# Editing an antibody Fv against lactoylglutathione lyase

The target is lactoylglutathione lyase from a Candidatus Bathyarchaeota archaeon, possibly just one domain of it.

Target: MIEAIDHVEIVTRDMKKSIEFYTNVLGFSTHSRHKFDGSRGMTEIVYLKLGDSMLELLEFPDADEVGEGPQVGVRMFALRVSDMDEEVERLKGLGVEISQPPRNLGVSKRGEIKDPNGISIELRQW

Starting design: VH: QVQLVQSGAEVKKPGSSVKVSCKASGYDFSVFAYHWVRQAPGQGLEWMGWIFPGYGYAQYNEKFKGRVTITADKSTSTAYMELSSLRSEDTAVYYCARENDLIDYWGQGTTVTVSS VL: DIQMTQSPSSLSASVGDRVTITCKASQNIDDDLAWYQQKPGKAPKSLISSASTLQSGVPSRFSGSGSGTDFTLTISSLQPEDFATYFCQQYAVSESTFGQGTKVEIK

Predicted starting complex, target first:
């Protein structure tokens, strides 16, 4: 039986900047970290945790940037927030790009931010 | 409780091989790297290599690359180090150690004695 | 590979003394340096990561400083349980290396 989404994997060219964002700004904690010799393209792996949720960061210094326009595939992941307006104001104060301002959808509120790799992240309040 | 429990002491003849095990418990084995580090009597710590079981990647200290093999079995959460063509100079305590940025946990050590 | 050189190789000190141990890297390692304590017959124990970050449960009399190539471990007031051998380690690259160790002995 499938029990849960175990983790999401994120490719970055800059592990230091990505760790700083996900830990200092979004509140994840470092779970594990290891450097590779780069012979296979990957130079570092980091697992981050927030509660039961896990992210896997993979550093590939020569990775391509995300393509322009709509792409077939995984688009973004979502983070649940307890107070959308409070959280968005906090993130703005830390210099985070609010790529879509919060909107009230009736049963929920939705916003979007960008991580330092240009990846969109949904914020969701229920 | 993170634990790394190593196999017992070994006495070996020159020219033979030794395989030391390191069983991890209390956490997700596959998301950490495991180092092997040895210490000859009265000497410092000598890094032998690491394995990252999640991807099956390993790197060896070039000094040992022809004689050392580091493996892992994810189903038993166990890392292994095998050293071949043993000499008296290989008499040492062999440690496995978990890396999380630095080495945060060490096994108890396995004494390997190579008698000439 | 990156060579790590510790000084001194040994020292004698009394309880209450301030002890300083240095570690020098052969090239810049930023702050990717750890310190370990090892007592006779025991596995090493982690003390400090990232040159200056104290590990959980390590007494506040231990401190680390430095960046780049020159690093220092300080014990502000030596206690009886601190007589041990201390090692530095670089983890700036995937090939790790250790200093040769500094033995702290009772005077």

HC and LC mark the binder's heavy and light chains, each numbered sequentially; unprefixed residues belong to the target. All structures and effects on binding are a model's predictions, not measurements.

The Fv sits along the target's H31–K35 strand and the following loop. CDR-H1 and CDR-H3 hydrogen-bond to the strand's backbone, CDR-H2 aromatics cover H34, F36 and I45, and the light chain surrounds K35.

## Variant 1

The edits are HC V31I and HC D101A. Both original residues make backbone hydrogen bonds, the valine to S32 and the aspartate to R33, and the valine also rests on Y47. For this variant, the predicted strength of binding grows, and it becomes the running best.

Those contacts persist, and alanine now packs against R33. Extra nonpolar contact may help, though neither edit is tested alone.

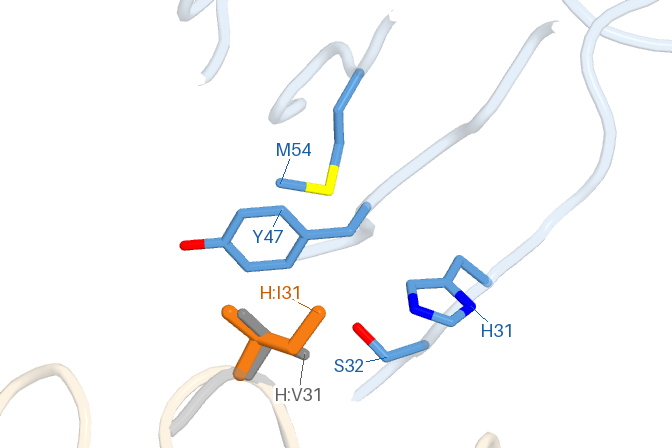
HC V31I near target H31, S32 and Y47, with the old side chain gray, the new one orange and target residues blue. These views use one predicted model apiece and draw its polar contacts as dashes; a bond that most other predictions lack is treated as absent in the text.

## Variant 2

This variant combines HC F32M, HC Y55R, HC E99M and LC A92Y. HC F32 covers H31 and S32, HC Y55 contacts M42, I45 and E56, HC E99 hydrogen-bonds to H34, and LC A92's backbone bonds to K35. If these edits are made, binding is likely to be far poorer.

Arginine forms salt bridges with E9 and E56, but HC M32 loses H31 and the side-chain bonds from H34 and K35 to the edited positions disappear. The new charge pairs apparently cannot compensate.

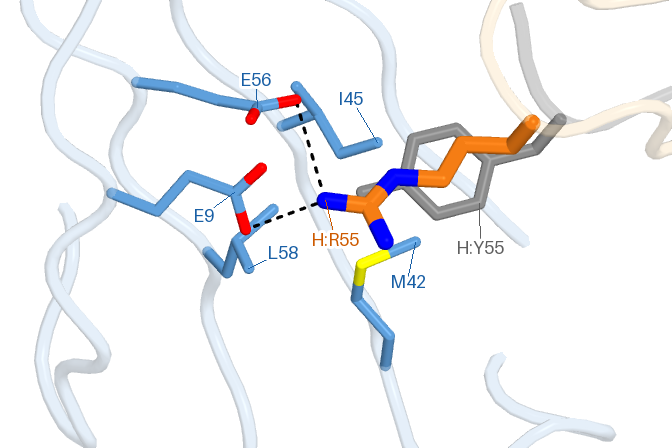
HC Y55R with target E9, E56 and L58.

## Variant 3

Next come HC I31M, HC F32Q and HC A101Y, at positions contacting Y47, H31, S32 and R33. Per the prediction, they appear to compromise binding.

Methionine additionally reaches M54, but glutamine only grazes H31 and S32, and both CDR-H3 hydrogen bonds to R33's backbone vanish. A looser fit along the strand is a plausible cause.

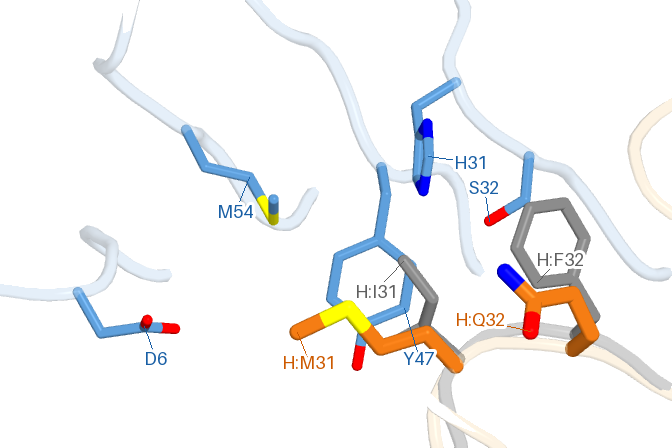
HC I31M and HC F32Q with target H31, S32, Y47 and M54.

## Variant 4

LC Y91D and LC A92F replace two residues whose backbones hydrogen-bond to K35. What happens to predicted binding is that it goes down.

Both bonds are lost, and aspartate forms no salt bridge in exchange. The original side chains probably help position this backbone around the lysine.

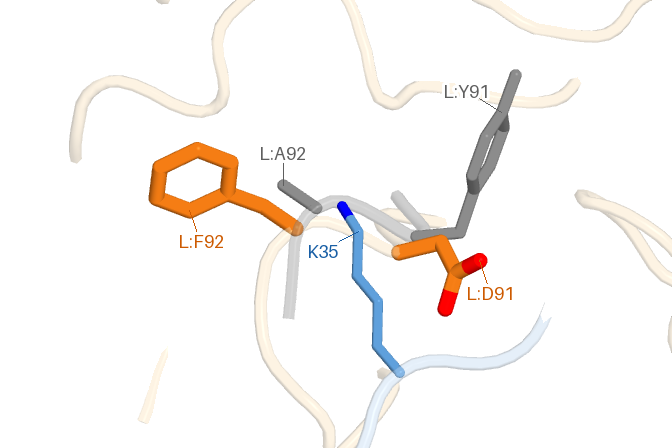
LC Y91D and LC A92F with target K35.

## Variant 5

The edits are HC Y55F, HC Y57E, HC A101N and LC E95K. The tyrosines span F36, R40, M42, I45 and E56, the alanine contacts R33, and LC E95 has no steady partner. Afterward, the modelled binder holds on about as tightly as the running best does.

Phenylalanine trades the E56 hydrogen bond for F36 packing, glutamate sits near like-charged D37, and asparagine loses the backbone bond to R33. LC D30 gains a salt bridge to K16. Gains and losses may cancel.

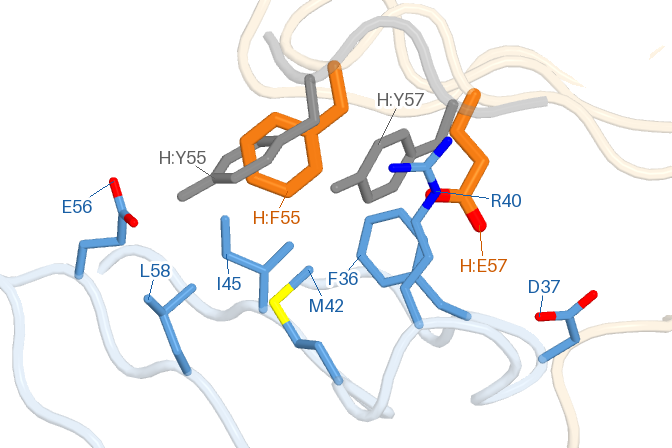
HC Y55F and HC Y57E with target F36, D37, M42 and I45.

## Variant 6

HC I31L, HC F32D, HC A101P and LC Y91H alter contacts all along the H31–K35 strand. The model expects binding to fall sharply.

No reliable placement emerges. Proline lacks a backbone NH and aspartate puts charge where a ring packed, so either could disrupt the fit.

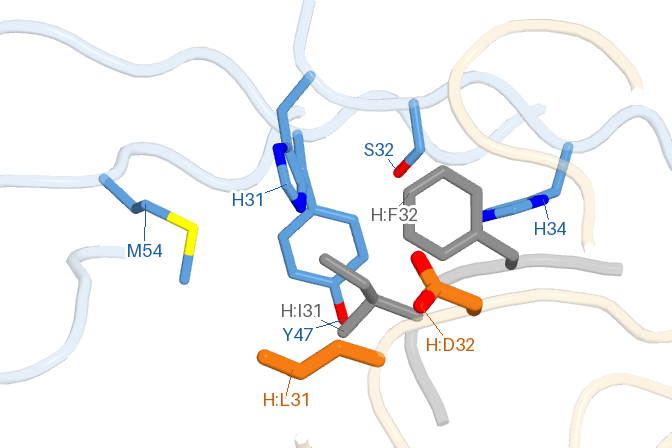
HC I31L and HC F32D with target H31, S32 and Y47.

## Variant 7

HC W50Y and HC F52V change the rings covering H34 and F36, while LC D32Y replaces K35's salt-bridge partner. The predicted strength of binding shrinks greatly.

The model cannot settle on a pose. Smaller side chains and a missing charge plausibly weaken two anchors at once.

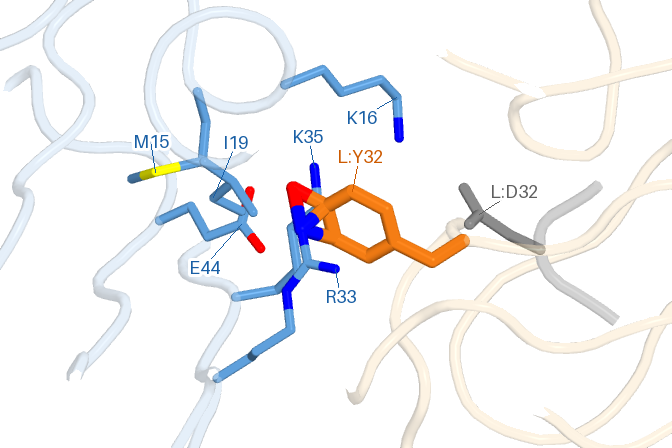
LC D32Y with target R33 and K35.

## Variant 8

HC F32D and LC S94N replace residues resting on H31 and S32, and on F36, respectively. With them, predicted binding is far poorer.

Again the pose is uncertain. Sharing HC F32D with variant 6 makes that edit a suspect, although asparagine could also crowd F36.

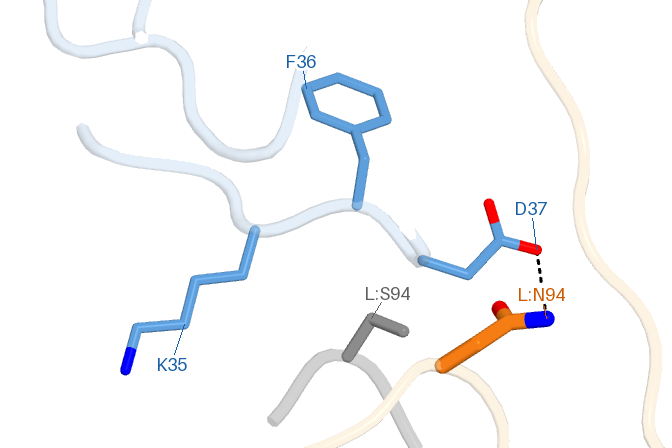
LC S94N with target K35, F36 and D37.

## Variant 9

HC Y55L and HC Y57E replace the tyrosine contacting M42, I45 and E56 and the one against F36 and R40. In the model, the pair appears to be neutral.

Both new residues touch F36, and glutamate pairs with R40 despite nearby D37. That salt bridge may offset the lost contacts.

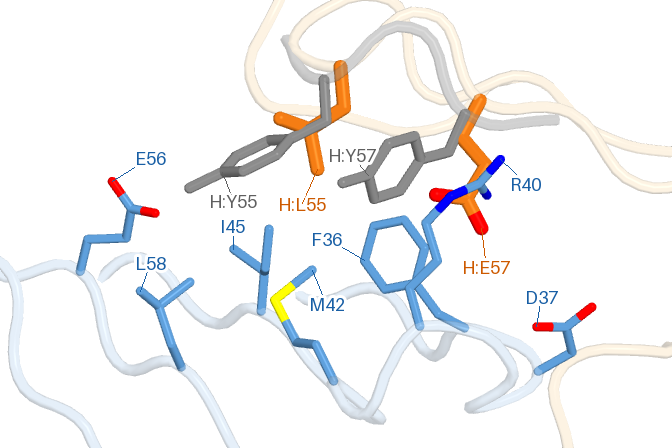
HC Y55L and HC Y57E with target F36, D37 and R40.

## Variant 10

HC I31V restores the starting residue against Y47, and LC A92G removes a methyl group beside K35. Predicted binding goes down.

Both positions keep their contacts, and LC S94 gains a hydrogen bond to D37's backbone. The contacts do not explain the decline, though glycine may loosen the loop.

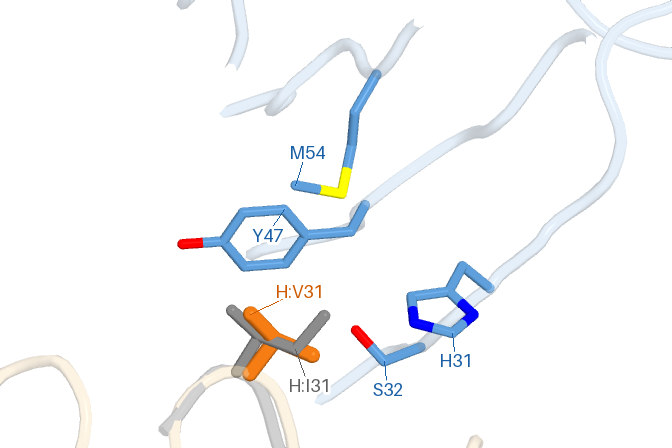
HC I31V with target S32 and Y47.

## Variant 11

The edits are HC G56D, HC Y57E and LC D32E. The glycine has no steady contact, the tyrosine lies on F36 and R40, and the aspartate pairs with K35. The binder is now predicted to hold on more tightly than the running best does, and all three edits carry forward.

LC E32 keeps the salt bridge, and LC S94 gains packing on K35. HC D56 finds no partner, while HC E57 touches F36 near D37. The longer light-chain acid may seat K35 better, but its contribution is not isolated.

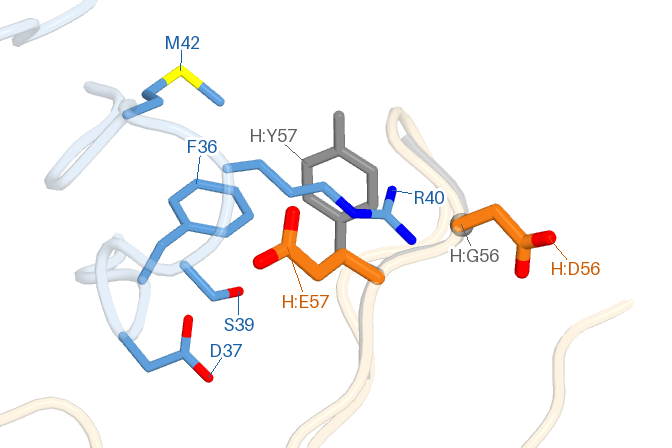
HC Y57E and HC G56D with target F36, D37 and R40.

## Variant 12

This variant combines HC F32L, HC Y55H, LC Y91F and LC S94G, at positions touching H31, S32, K35, F36, M42, I45 and E56. The model expects binding to fall steeply.

Histidine keeps I45 and E56, but leucine loses H31, both light-chain positions pull away, and HC N100 loses its bond to R33. The damage seems spread along the strand.

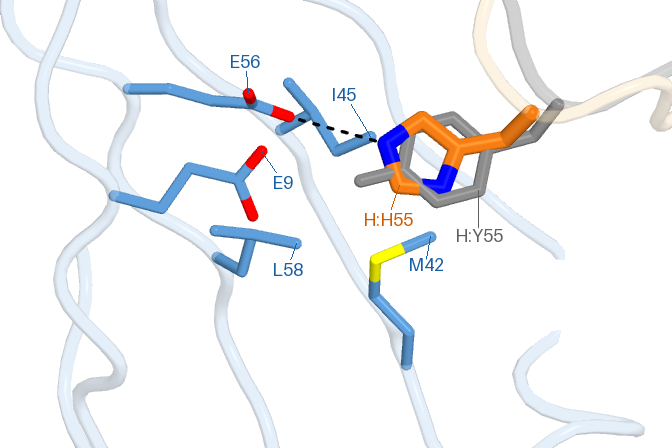
HC Y55H with target M42, I45 and E56.

## Variant 13

HC F52Y adds a hydroxyl to the ring on H34, F36 and I45, and LC V93T changes a residue without steady contacts. The predicted strength of binding persists.

Tyrosine keeps all that packing, and threonine just brushes K35. Preserving the ring probably preserves the fit.

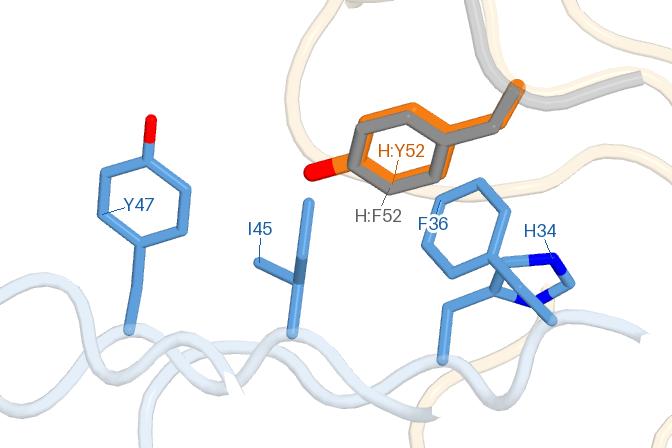
HC F52Y with target H34, F36 and I45.

## Variant 14

HC A33S changes a residue packed against H34, and LC Y91L one whose backbone bonds to K35. Binding is likely to be much poorer in the model.

Serine hydrogen-bonds to H34, but HC E99 loses that histidine and LC L91 loses its K35 bond. Serine may displace a better partner, or leucine may unsettle the light-chain loop.

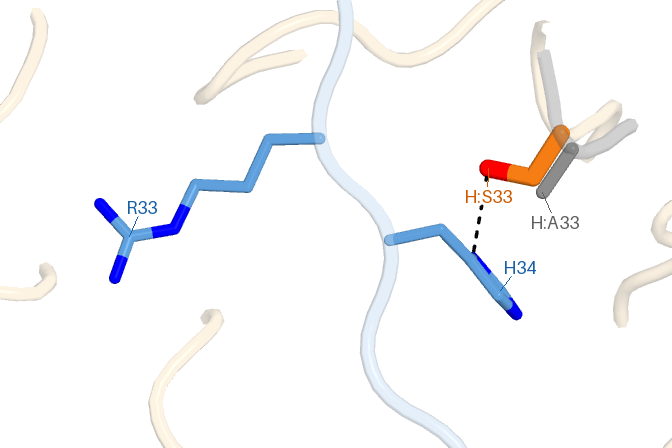
HC A33S with target R33 and H34.

## Variant 15

HC I31T, HC Y55F and HC E99D alter contacts with Y47, with M42, I45 and E56, and with H34, respectively. Per the prediction, they appear to be neutral.

Threonine adds a hydrogen bond to H31, phenylalanine again exchanges E56 for F36, and aspartate still bonds to H34, with less packing. The main interactions survive, which likely explains the tolerance.

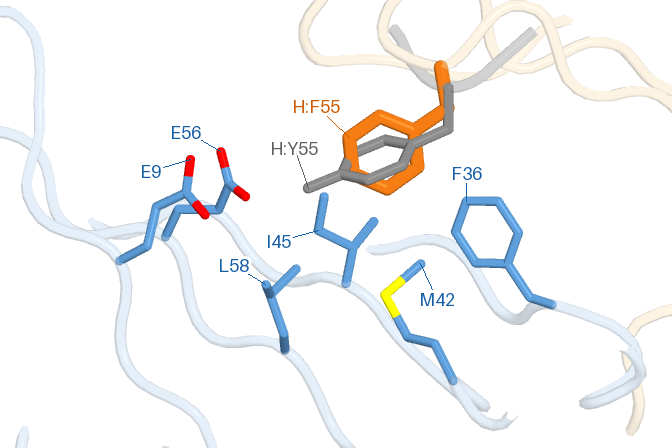
HC Y55F with target F36, M42 and I45.

## Variant 16

HC Y55L replaces the tyrosine on M42, I45 and E56, alongside LC V93T at a position lacking steady contacts. Predicted binding stays put.

Leucine packs on F36, threonine grazes K35, and HC E57 pairs with R40. As in variant 9, the tyrosine seems dispensable.

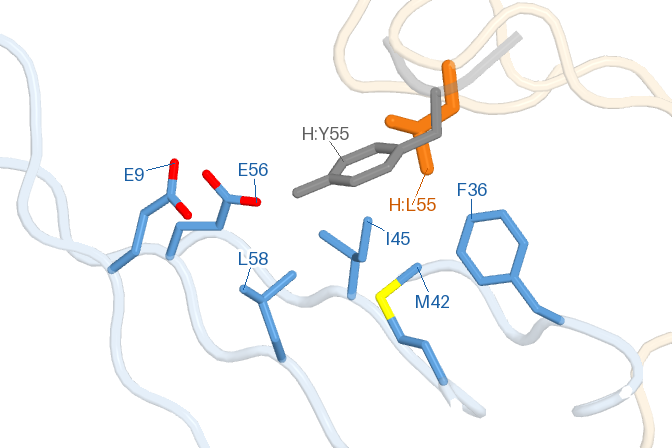
HC Y55L with target F36, M42, I45 and E56.

## Variant 17

The edits are HC Y34T, HC Y55L, LC V93T and LC S96T. Of the old residues, only HC Y55 steadily touches the target, at M42, I45 and E56. The modelled binder holds on more tightly than the running best does, and all these edits are kept.

HC L55 and LC T93 sit as in variant 16. That comparison points to HC Y34T, LC S96T or both. Neither has a steady target contact, so any benefit is presumably indirect, perhaps through loop shape.

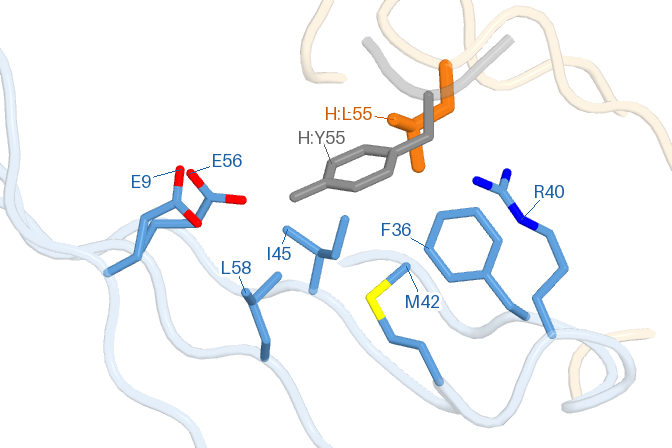
HC Y55L with target F36, R40, M42 and I45.

## What the target wants

Variant 17 is the overall best, with a confidently modelled interface and predicted binding far better than the start's.

Final design: VH: QVQLVQSGAEVKKPGSSVKVSCKASGYDFSIFATHWVRQAPGQGLEWMGWIFPGLDEAQYNEKFKGRVTITADKSTSTAYMELSSLRSEDTAVYYCARENALIDYWGQGTTVTVSS VL: DIQMTQSPSSLSASVGDRVTITCKASQNIDDELAWYQQKPGKAPKSLISSASTLQSGVPSRFSGSGSGTDFTLTISSLQPEDFATYFCQQYATSETTFGQGTKVEIK

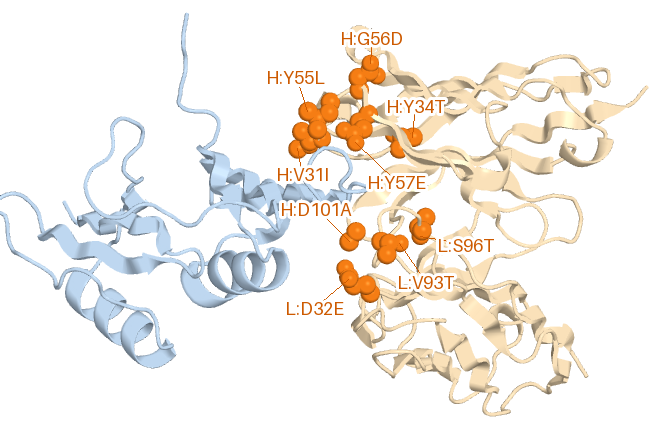
The final complex, with the target pale blue, the binder pale orange and side chains that differ from the start as orange spheres.

The predictions favor a close fit along the H31–K35 strand, with backbone hydrogen bonds involving HC I31 and HC N100, phenylalanine at HC 32 and alanine at HC 101. Around H34 and F36, they favor aromatic rings at HC 50 and 52, alanine at HC 33 and an acid at HC 99. K35 is best served by an acid at LC 32 and the backbone of LC Y91 and LC A92, with a small serine at LC 94. The edge is more permissive: HC 55 accepts tyrosine, phenylalanine or leucine, and glutamate at HC 57 can pair with R40.

The predictions argue against replacing HC F32, LC Y91 or LC A92. Every variant that does so fares worse, although always with other edits present. They also discourage adding salt bridges or hydrogen bonds at the expense of the existing hold on H34 and K35.